# Minibinder variants against Staphylococcus glycosyl-4,4'-diaponeurosporenoate acyltransferase

The target was glycosyl-4,4'-diaponeurosporenoate acyltransferase from Staphylococcus.

Target sequence: MKTMKKYIKTAFFCSMYWLIVQLNIANLGTRIPDKYFRQKYIIFKSFNFEKHGKFWNKWFYVRKWKHKILDGHQLNQNIYDQRHLMTINTDEIEKMIIETKRAELIHWISILPVIIFNKGPRLVKYINIFYAMIANVPIIIVQRYNRPRLTQLLRILKRKGERHD

Starting binder sequence: KPSDYMSPEAQIQDNDALSMILDAIDSGGFTDDEIYELIDLQQKAGDYGSEEIVKEYIEKFRKQ

Backbone model:
């Protein structure tokens, strides 16, 4: 007796809900001043089990799939060709590290809206939990993979800079 | 729009020299001074030359 029309309406509602929520969370997250990400918070700390990010590649093969998540930026090659190459200096690497923290925070928060489905039908709840995880956890993992690598590069850059001063 | 924001991973993918330098650090086969030399080469090469120059330096080091 379940009609395809009921499932289509539910899928449309869920899709619109996530689209609106994710856009709003991303917009608000990009408005957070950089200074709040310069502090050392435990949430962004690379833990010993992560082996400076190597854990994520060893068990989750991050290097094989991370580029698929971000391919949309590569379609703007004409715009990219007109920009000067990013310089690799302390300021740019510090900015990249801050942006890994911002992206990680945005995606942790983007899981939370799934809680509205707790009182709904069980199938709808589990599908939305699965979506929330697939949409956000891979991106969180990529940020935690990159941040210790960038931090090590920053340490190298700062040590050379201190010698010349 | 979010499409205007370039994430740190997208910036790494768009900068092949940066990606190569990070991979060199991960390998553990380069000293800090050698990594800094790679960075200096990238900065001096500028637009079109940086990827090839970094690649050549890494290949030269591997043959030692």
């Amino acid at each position: 007796m379940k009609t395809m029309k009921k499932y289509i309406k539910t899928a449309f509602f869920c899709s619109m809900y996530w689209l609106i929520v994710q856009l709003n969370i991303a917009n608000l997250g990009t408005r957070i001043p950089d200074k709040y990400f310069r502090q050392k918070y435990i949430i962004f700390k690379s833990f010993n089990f992560e082996k400076h990010g190597k854990f994520w590649n060893k068990w989750f093969y991050v290097r094989k799939w991370k580029h698929k998540i971000l391919d949309g930026h590569q379609l703007n090659q004409n715009i990219y060709d007109q920009r000067h190459l990013m310089t690799i200096n302390t300021d740019e690497i510090e900015k990249m590290i801050i942006e890994t923290k911002r992206a990680e925070l945005i995606h942790w928060i983007s899981i939370l809206p799934v809680i509205i489905f707790n009182k709904g039908p069980r199938l709808v709840k589990y599908i939305n939990i699965f979506y929330a995880m697939i949409a956000n956890v891979p991106i969180i993992i990529v940020q935690r993979y990159n941040r210790p690598r960038l931090t090590q590069l920053l340490r190298i850059l700062k040590r050379k800079g201190e010698r010349h001063d | 729009k979010p499409s205007d924001y370039m994430s740190p991973e997208a910036q790494i993918q768009d900068n092949d020299a940066l990606s190569m330098i990070l991979d060199a650090i991960d390998s553990g086969g380069f000293t800090d001074d050698e990594i800094y030399e790679l960075i200096d080469l990238q900065q001096k090469a500028g637009d079109y030359g940086s990827e090839e120059i970094v690649k050549e330096y890494i290949e030269k080091f591997r043959k030692q």

All structures and effects came from structure prediction and its scoring of the interface, and none was confirmed by experiment.

## The target's loop around Met86 and Ile88

The first mutant combined Leu18→Gln and Asp47→Ser, and it scored below the starting design, which remained the running best. Leu18, in the binder's second helix, had rested against target Ile88 and Met96. In a shifted pose, glutamine kept Ile88 but exchanged Met96 for Leu85, while the binder's Ser47 made a backbone-to-backbone hydrogen bond with target Met86. A polar amide may have suited this hydrophobic patch poorly, although the two mutations were not separated.

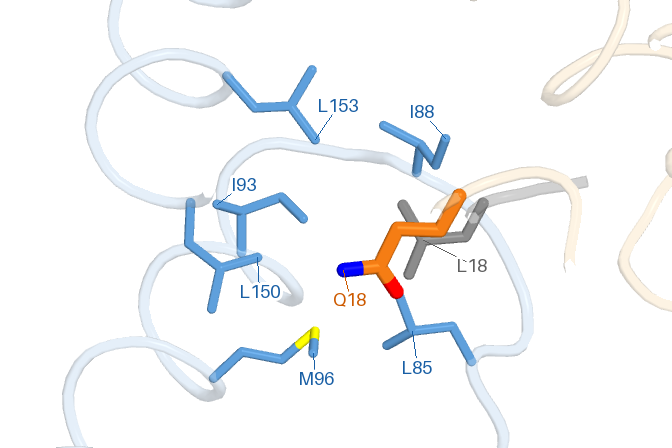
Leu18→Gln among target Leu85, Ile88 and Met96, with the old side chain in gray, the new one in orange and target residues in blue. Throughout, dashed lines are the polar contacts of just the one model drawn; the discussion ignores those that don't recur across predictions.

Asp47→Gly was predicted to be beneficial and became the running best. The aspartate, in a binder loop, had only grazed target His84 and Leu85, and glycine lay just as lightly against His84 and Met86. The binder moved, bringing its Tyr36 onto target Ile156 and Arg163. Since glycine added little contact itself, its small size or backbone freedom probably helped the rest of the binder settle.

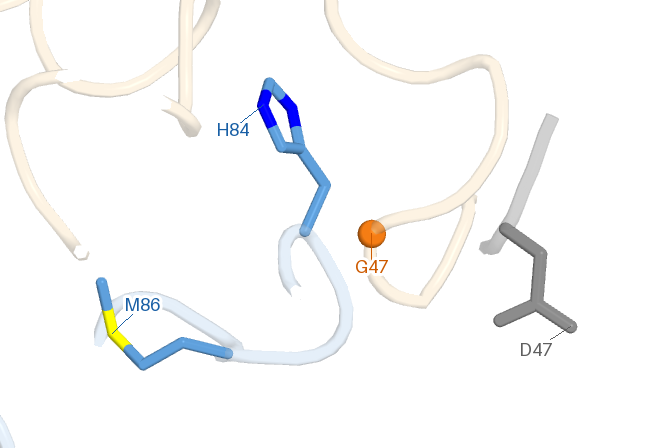
Asp47→Gly beside target His84 and Met86, with the old binder laid onto the new pose.

Gln13→Glu with Gln42→His underperformed the running best in silico. Gln42, in the binder's third helix, had hydrogen-bonded to the backbone of target Met86 and Ile88, whereas histidine merely leaned on Ile88. In the first helix, the binder's Glu13 lost the contact that glutamine had made with target His67. Either loss could have mattered, though a rigid ring plausibly could not reach the backbone as a flexible amide did.

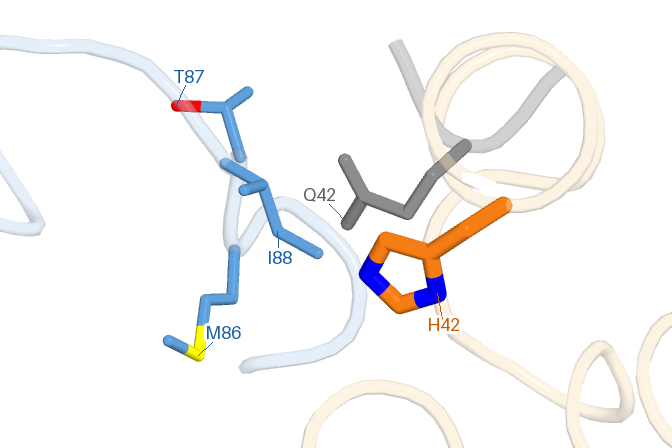
Gln42→His next to target Met86, Thr87 and Ile88.

## The target helix around Ile156 and the neighboring loop

Pairing Asp14→Ile with Tyr36→Leu gave a poorer predicted binder. The binder's Asp14 had only brushed target Tyr80, and isoleucine found Leu85 and Met86 instead. On the binder's third helix, Leu36 kept tyrosine's contacts with target Ile156 and Lys160 but no longer reached Arg163. Leucine may have been a poor match for such basic surroundings, but the pose also shifted, and neither mutation could be blamed alone.

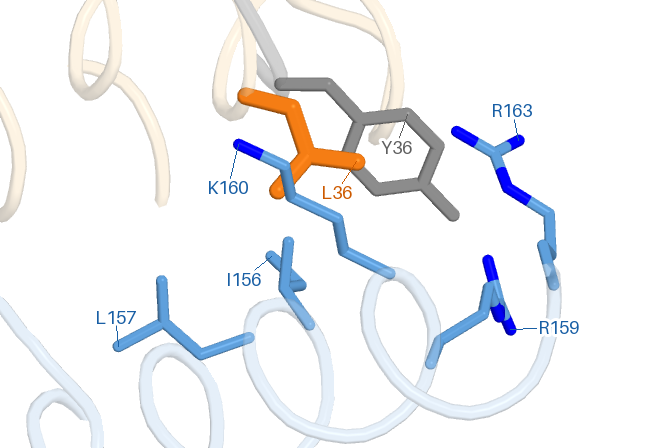
Tyr36→Leu facing target Ile156, Lys160 and Arg163.

Leu22→Asp together with Ile39→Ser was predicted to be severely damaging. The binder's Leu22 had lain against target Arg149 and Leu153, and its Ile39 against target Leu157 and Lys160. The mutant could not be placed on the target with confidence, so its contacts were unknown. Putting short polar groups at both positions probably removed much of the hydrophobic surface that covered the target's leucines.

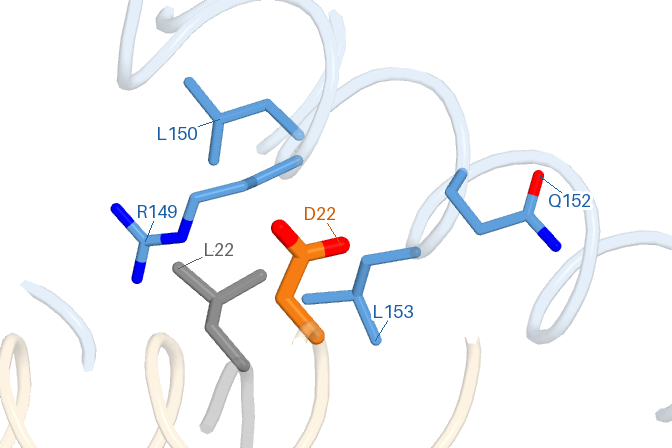
Leu22→Asp with target Arg149, Leu150, Gln152 and Leu153.

The mutant carrying Met6→Phe and Gln42→Met scored below the running best. Binder position 6, in a loop, made no lasting target contact with either side chain. At binder position 42, methionine still touched target Ile88 but lost the hydrogen bonds to the backbone of Met86 and Ile88. Methionine is about as long as glutamine and lacks its amide, so this result, like the histidine one, suggested that the amide mattered, although neither isolated it.

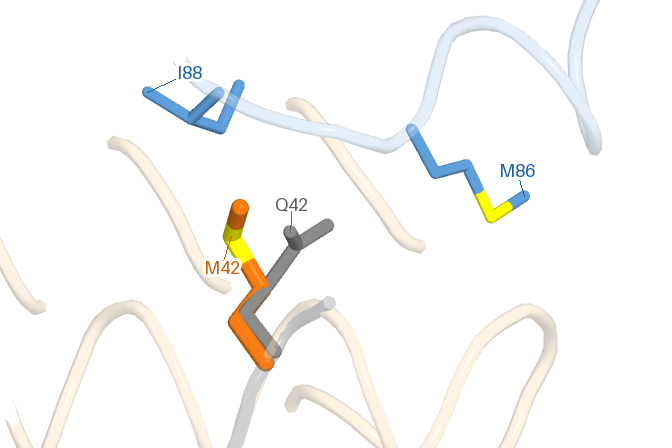
Gln42→Met near target Met86 and Ile88, with the old binder superimposed on the new pose.

Gly47→Ile scored far below the running best. Where the binder's glycine had skimmed target His84 and Met86, isoleucine pressed against Leu85. The pose changed, and binder Tyr36 came away from target Ile156 and Arg163, the contacts it had gained when glycine arrived. A bulky, β-branched residue probably constrained this loop at a cost that its new contact could not repay.

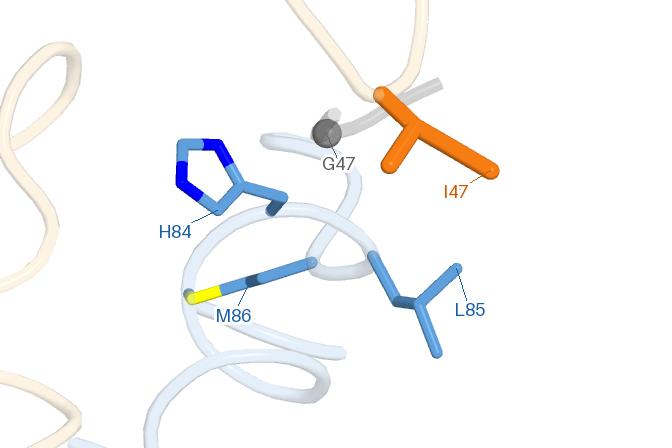
Gly47→Ile alongside target His84, Leu85 and Met86.

Tyr36→Glu was predicted to be neutral, and the running best stayed as it was. The binder's tyrosine had lain across target Ile156, Lys160 and Arg163. Glutamate stayed against Lys160 and formed salt bridges with Arg159 and Arg163, a natural match for this basic stretch. As the binder shifted, however, its Asp26 lost a salt bridge with target Arg149, and the gains and losses may have roughly canceled.

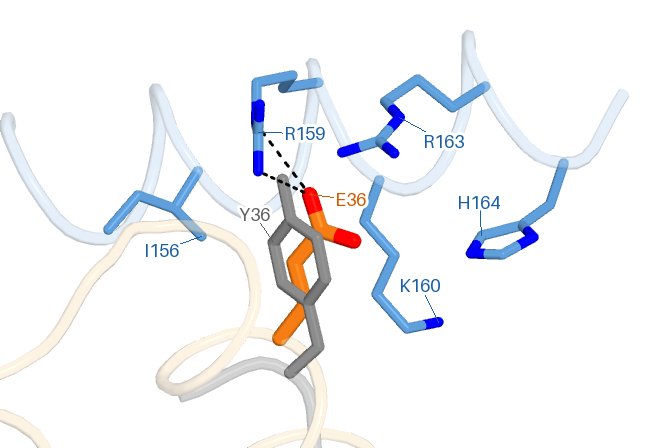
Tyr36→Glu amid target Ile156, Arg159, Lys160 and Arg163.

Gly46→Met plus Gly47→Ser made a much poorer predicted binder. Both binder glycines had been in only marginal contact with the target. Methionine settled against target Met86 and Thr87, but serine held no stable contact, and binder Gln42 lost its hydrogen bond to the backbone of target Ile88. The result fitted the idea that this binder loop needed to stay small or flexible, without showing which glycine mattered more.

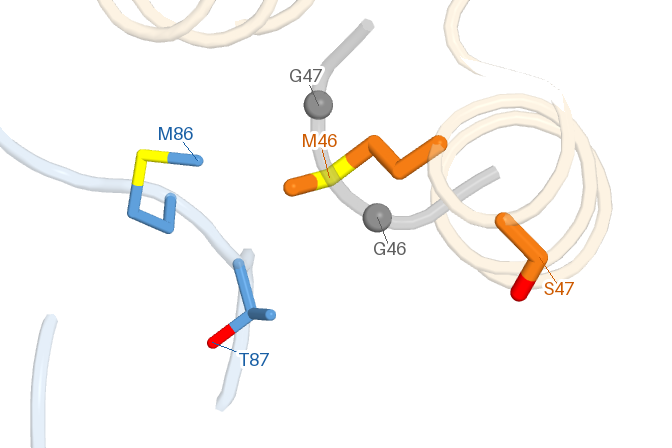
Gly46→Met and Gly47→Ser by target Met86 and Thr87, with the old binder overlaid on the new pose.

Combining Ile39→Met and Asp40→Gln was predicted to be deleterious. The binder's Ile39 had contacted target Leu157 and Lys160, and methionine lay against Leu153 and Leu157 instead. The binder's Asp40 had formed a salt bridge with target Lys160, while the uncharged glutamine found no steady partner. Losing that charge pair was a plausible cause, though the altered packing and the shift in pose could also have contributed.

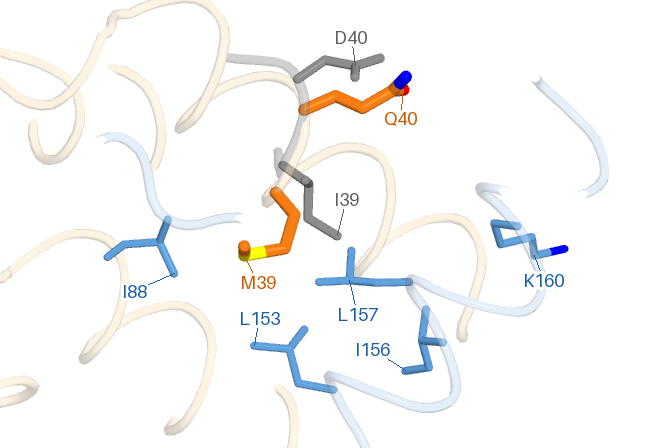
Ile39→Met and Asp40→Gln opposite target Leu153, Leu157 and Lys160.

## The binder's first helix and the polar contacts beyond it

Gln13→Leu scored about level with the running best and was not carried forward. The binder's glutamine had sat against target His67, whereas leucine only just reached Arg83. In the adjusted pose, binder Tyr48 gained a main-chain hydrogen bond with target His84. The His67 contact therefore seemed replaceable, at least with an uncharged residue at this position.

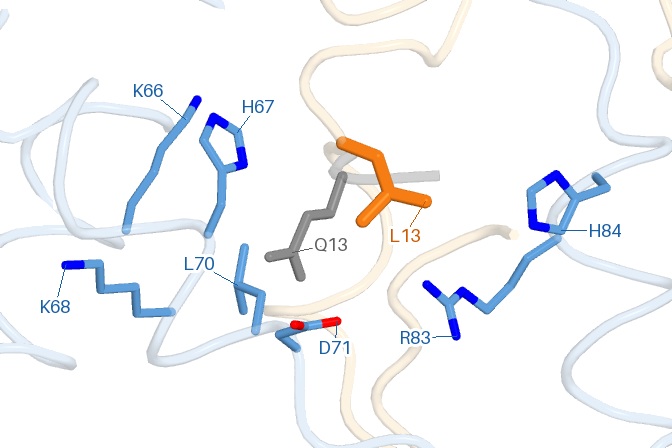
Gln13→Leu with target His67, Leu70, Arg83 and His84.

With Asp14→Ala and Asp16→Pro, the design outperformed the running best in silico and replaced it. The binder's Ala14 nestled against target Tyr80, which aspartate had hardly touched. Its Pro16 gave up a faint contact with target His84, and the shifted pose brought binder Pro8 onto target Met96 and Thr100, and binder Glu9 onto target Lys66. Alanine favors helices and proline often suits a helix's start, so either might have improved how the first two helices were presented.

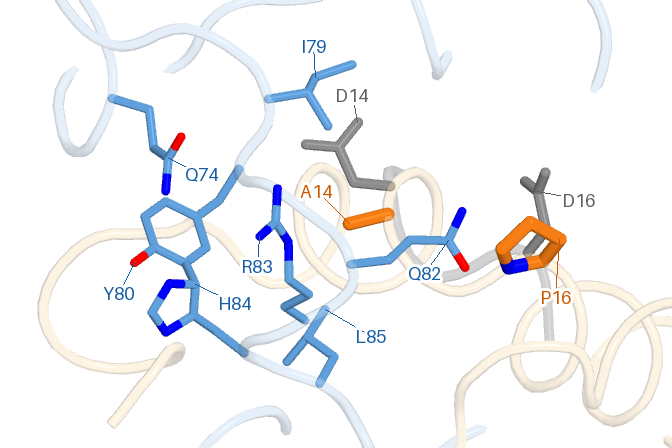
Asp14→Ala and Asp16→Pro near target Tyr80, Arg83 and His84.

Asp23→Gln with Gln43→Leu underperformed the new running best by a wide margin in silico. The binder's Asp23 had formed a salt bridge with target Arg63, and its Gln43 had hydrogen-bonded to the backbone of target Ile88. Neither replacement kept a stable contact, and binder Gln42 also lost its bond to that backbone. Glutamine lacks the charge and leucine the amide, so the loss of one or both polar anchors probably explained the drop.

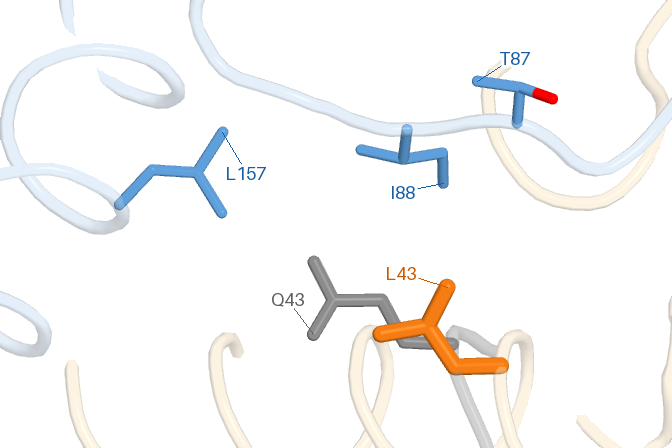
Gln43→Leu beside target Thr87, Ile88 and Leu157.

The mutant with Ala10→His and Ala14→Ile was a poorer predicted binder. The binder's His10 reached target Leu70, where alanine had made no regular contact, but its Ile14 lost alanine's contact with target Tyr80. The pose shifted, and binder Ile39 left target Leu153. Isoleucine at binder position 14 had now appeared in two unfavorable pairs, hinting that β-branching fitted poorly there, though it was not tested alone.

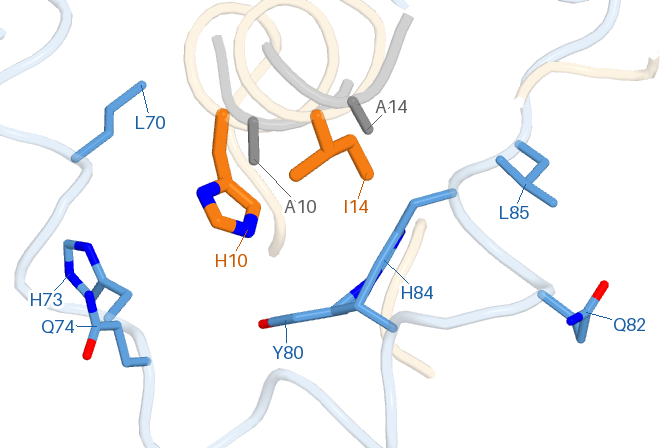
Ala10→His and Ala14→Ile with target Leu70, Tyr80 and His84.

## The edges of the interface and its hydrophobic center

Lys1→Ser combined with Tyr36→Glu was predicted to be advantageous, and both were carried into the running best. The binder's Ser1 hydrogen-bonded to target Glu92, which lysine had scarcely contacted. Its Glu36 kept tyrosine's contacts with target Ile156 and Lys160 and added a salt bridge with Arg159. Nearby, binder Asp33 switched from target Lys160 to Arg159, and binder Asp40 paired with that lysine. Tyr36→Glu alone had been neutral, but before binder positions 14 and 16 changed, so the gain could not be assigned to serine alone.

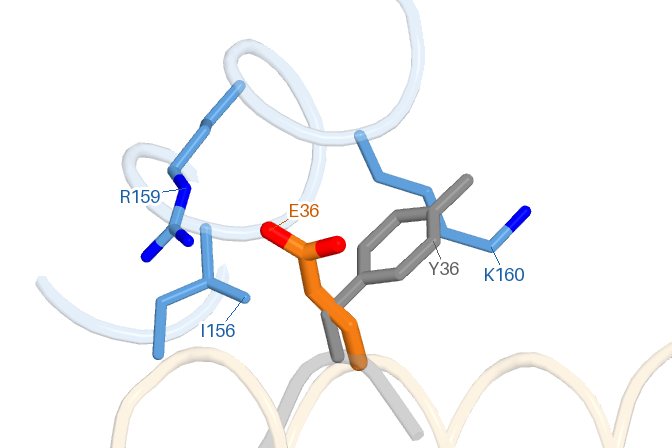
Tyr36→Glu facing target Ile156, Arg159 and Lys160.

Ala14→Glu was predicted to be tolerated, with no clear gain, and alanine stayed. The binder's Ala14 had rested on target Tyr80 and Arg83, while glutamate instead made a hydrogen bond with His84 that involved the backbone. Because an acidic residue was acceptable here, the earlier benefit of Asp14→Ala with Asp16→Pro probably did not come simply from removing this position's charge.

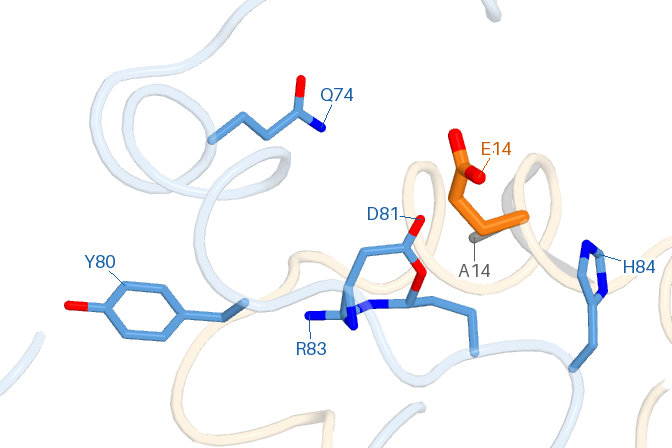
Ala14→Glu next to target Tyr80, Arg83 and His84.

Pro2→Glu with Leu22→Phe scored below the running best. The binder's Pro2 had lain on target Met86, a contact glutamate did not keep, and the flanking Ser1 and Ser3 let go of target Glu92 and Lys95. The binder's Phe22 retained target Arg149 and Leu150 but traded Leu153 for Asn146, while binder Asp23 lost its salt bridge with target Arg63. A loosened N-terminus, an ill-fitting ring or both could have been responsible.

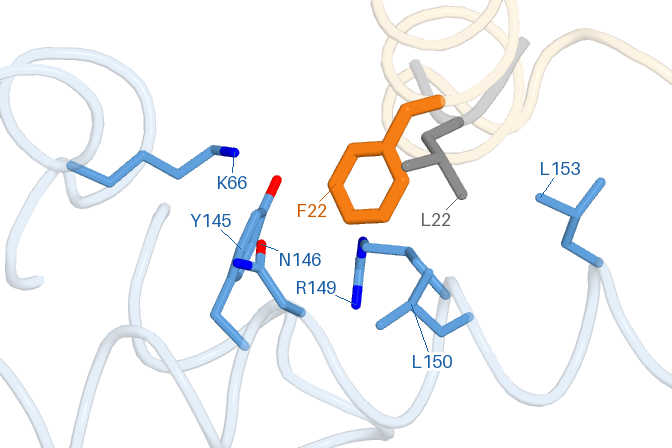
Leu22→Phe among target Asn146, Arg149, Leu150 and Leu153.

## The whole interface

The best design of the series carried Lys1→Ser, Asp14→Ala, Asp16→Pro, Tyr36→Glu and Asp47→Gly. It scored far above the starting design, and its interface was predicted with confidence.

Final binder sequence: SPSDYMSPEAQIQANPALSMILDAIDSGGFTDDEIEELIDLQQKAGGYGSEEIVKEYIEKFRKQ

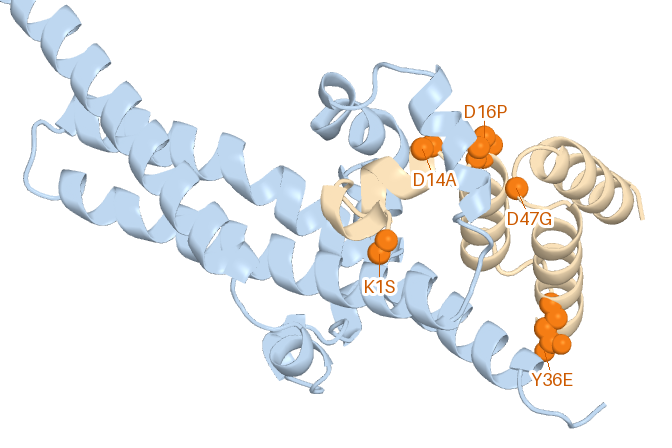
The whole final complex, with the target in pale blue, the binder in pale orange and the side chains that differ from the start as orange spheres.

The predictions favored an aliphatic center. Binder Leu22, Ile25, Ile35 and Ile39 covered the target helix bearing Leu150, Leu153, Ile156 and Leu157, while binder Pro8, Ile12 and Leu18 gathered around target Met96. Mutants that made binder positions 18, 22 or 39 polar, or put phenylalanine at 22 or methionine at 39, all scored lower, although each carried a second mutation.

Around that center, the predictions favored specific polar partners: glutamines at binder positions 42 and 43 to bond with the backbone of target Ile88, and an aspartate at binder position 23 for target Arg63. Acidic side chains at binder positions 32, 33, 36 and 40 complemented target Arg155, Arg159 and Lys160, though tyrosine served about as well at 36 in the direct comparison. Paired mutants that removed the amide at 42 or 43, or the charge at 23 or 40, were poorer predicted binders.

At the edges, the clearest predicted preference was for glycine at binder position 47, where isoleucine was strongly disfavored. The binder's Ser1, Ala14 and Pro16 were favored as members of pairs, and its positions 13 and 14 tolerated leucine and glutamate, respectively. The predictions argued against adding bulk merely to gain a contact, since larger side chains at binder positions 10, 46 and 47 all reached the target, yet the mutants carrying them scored lower.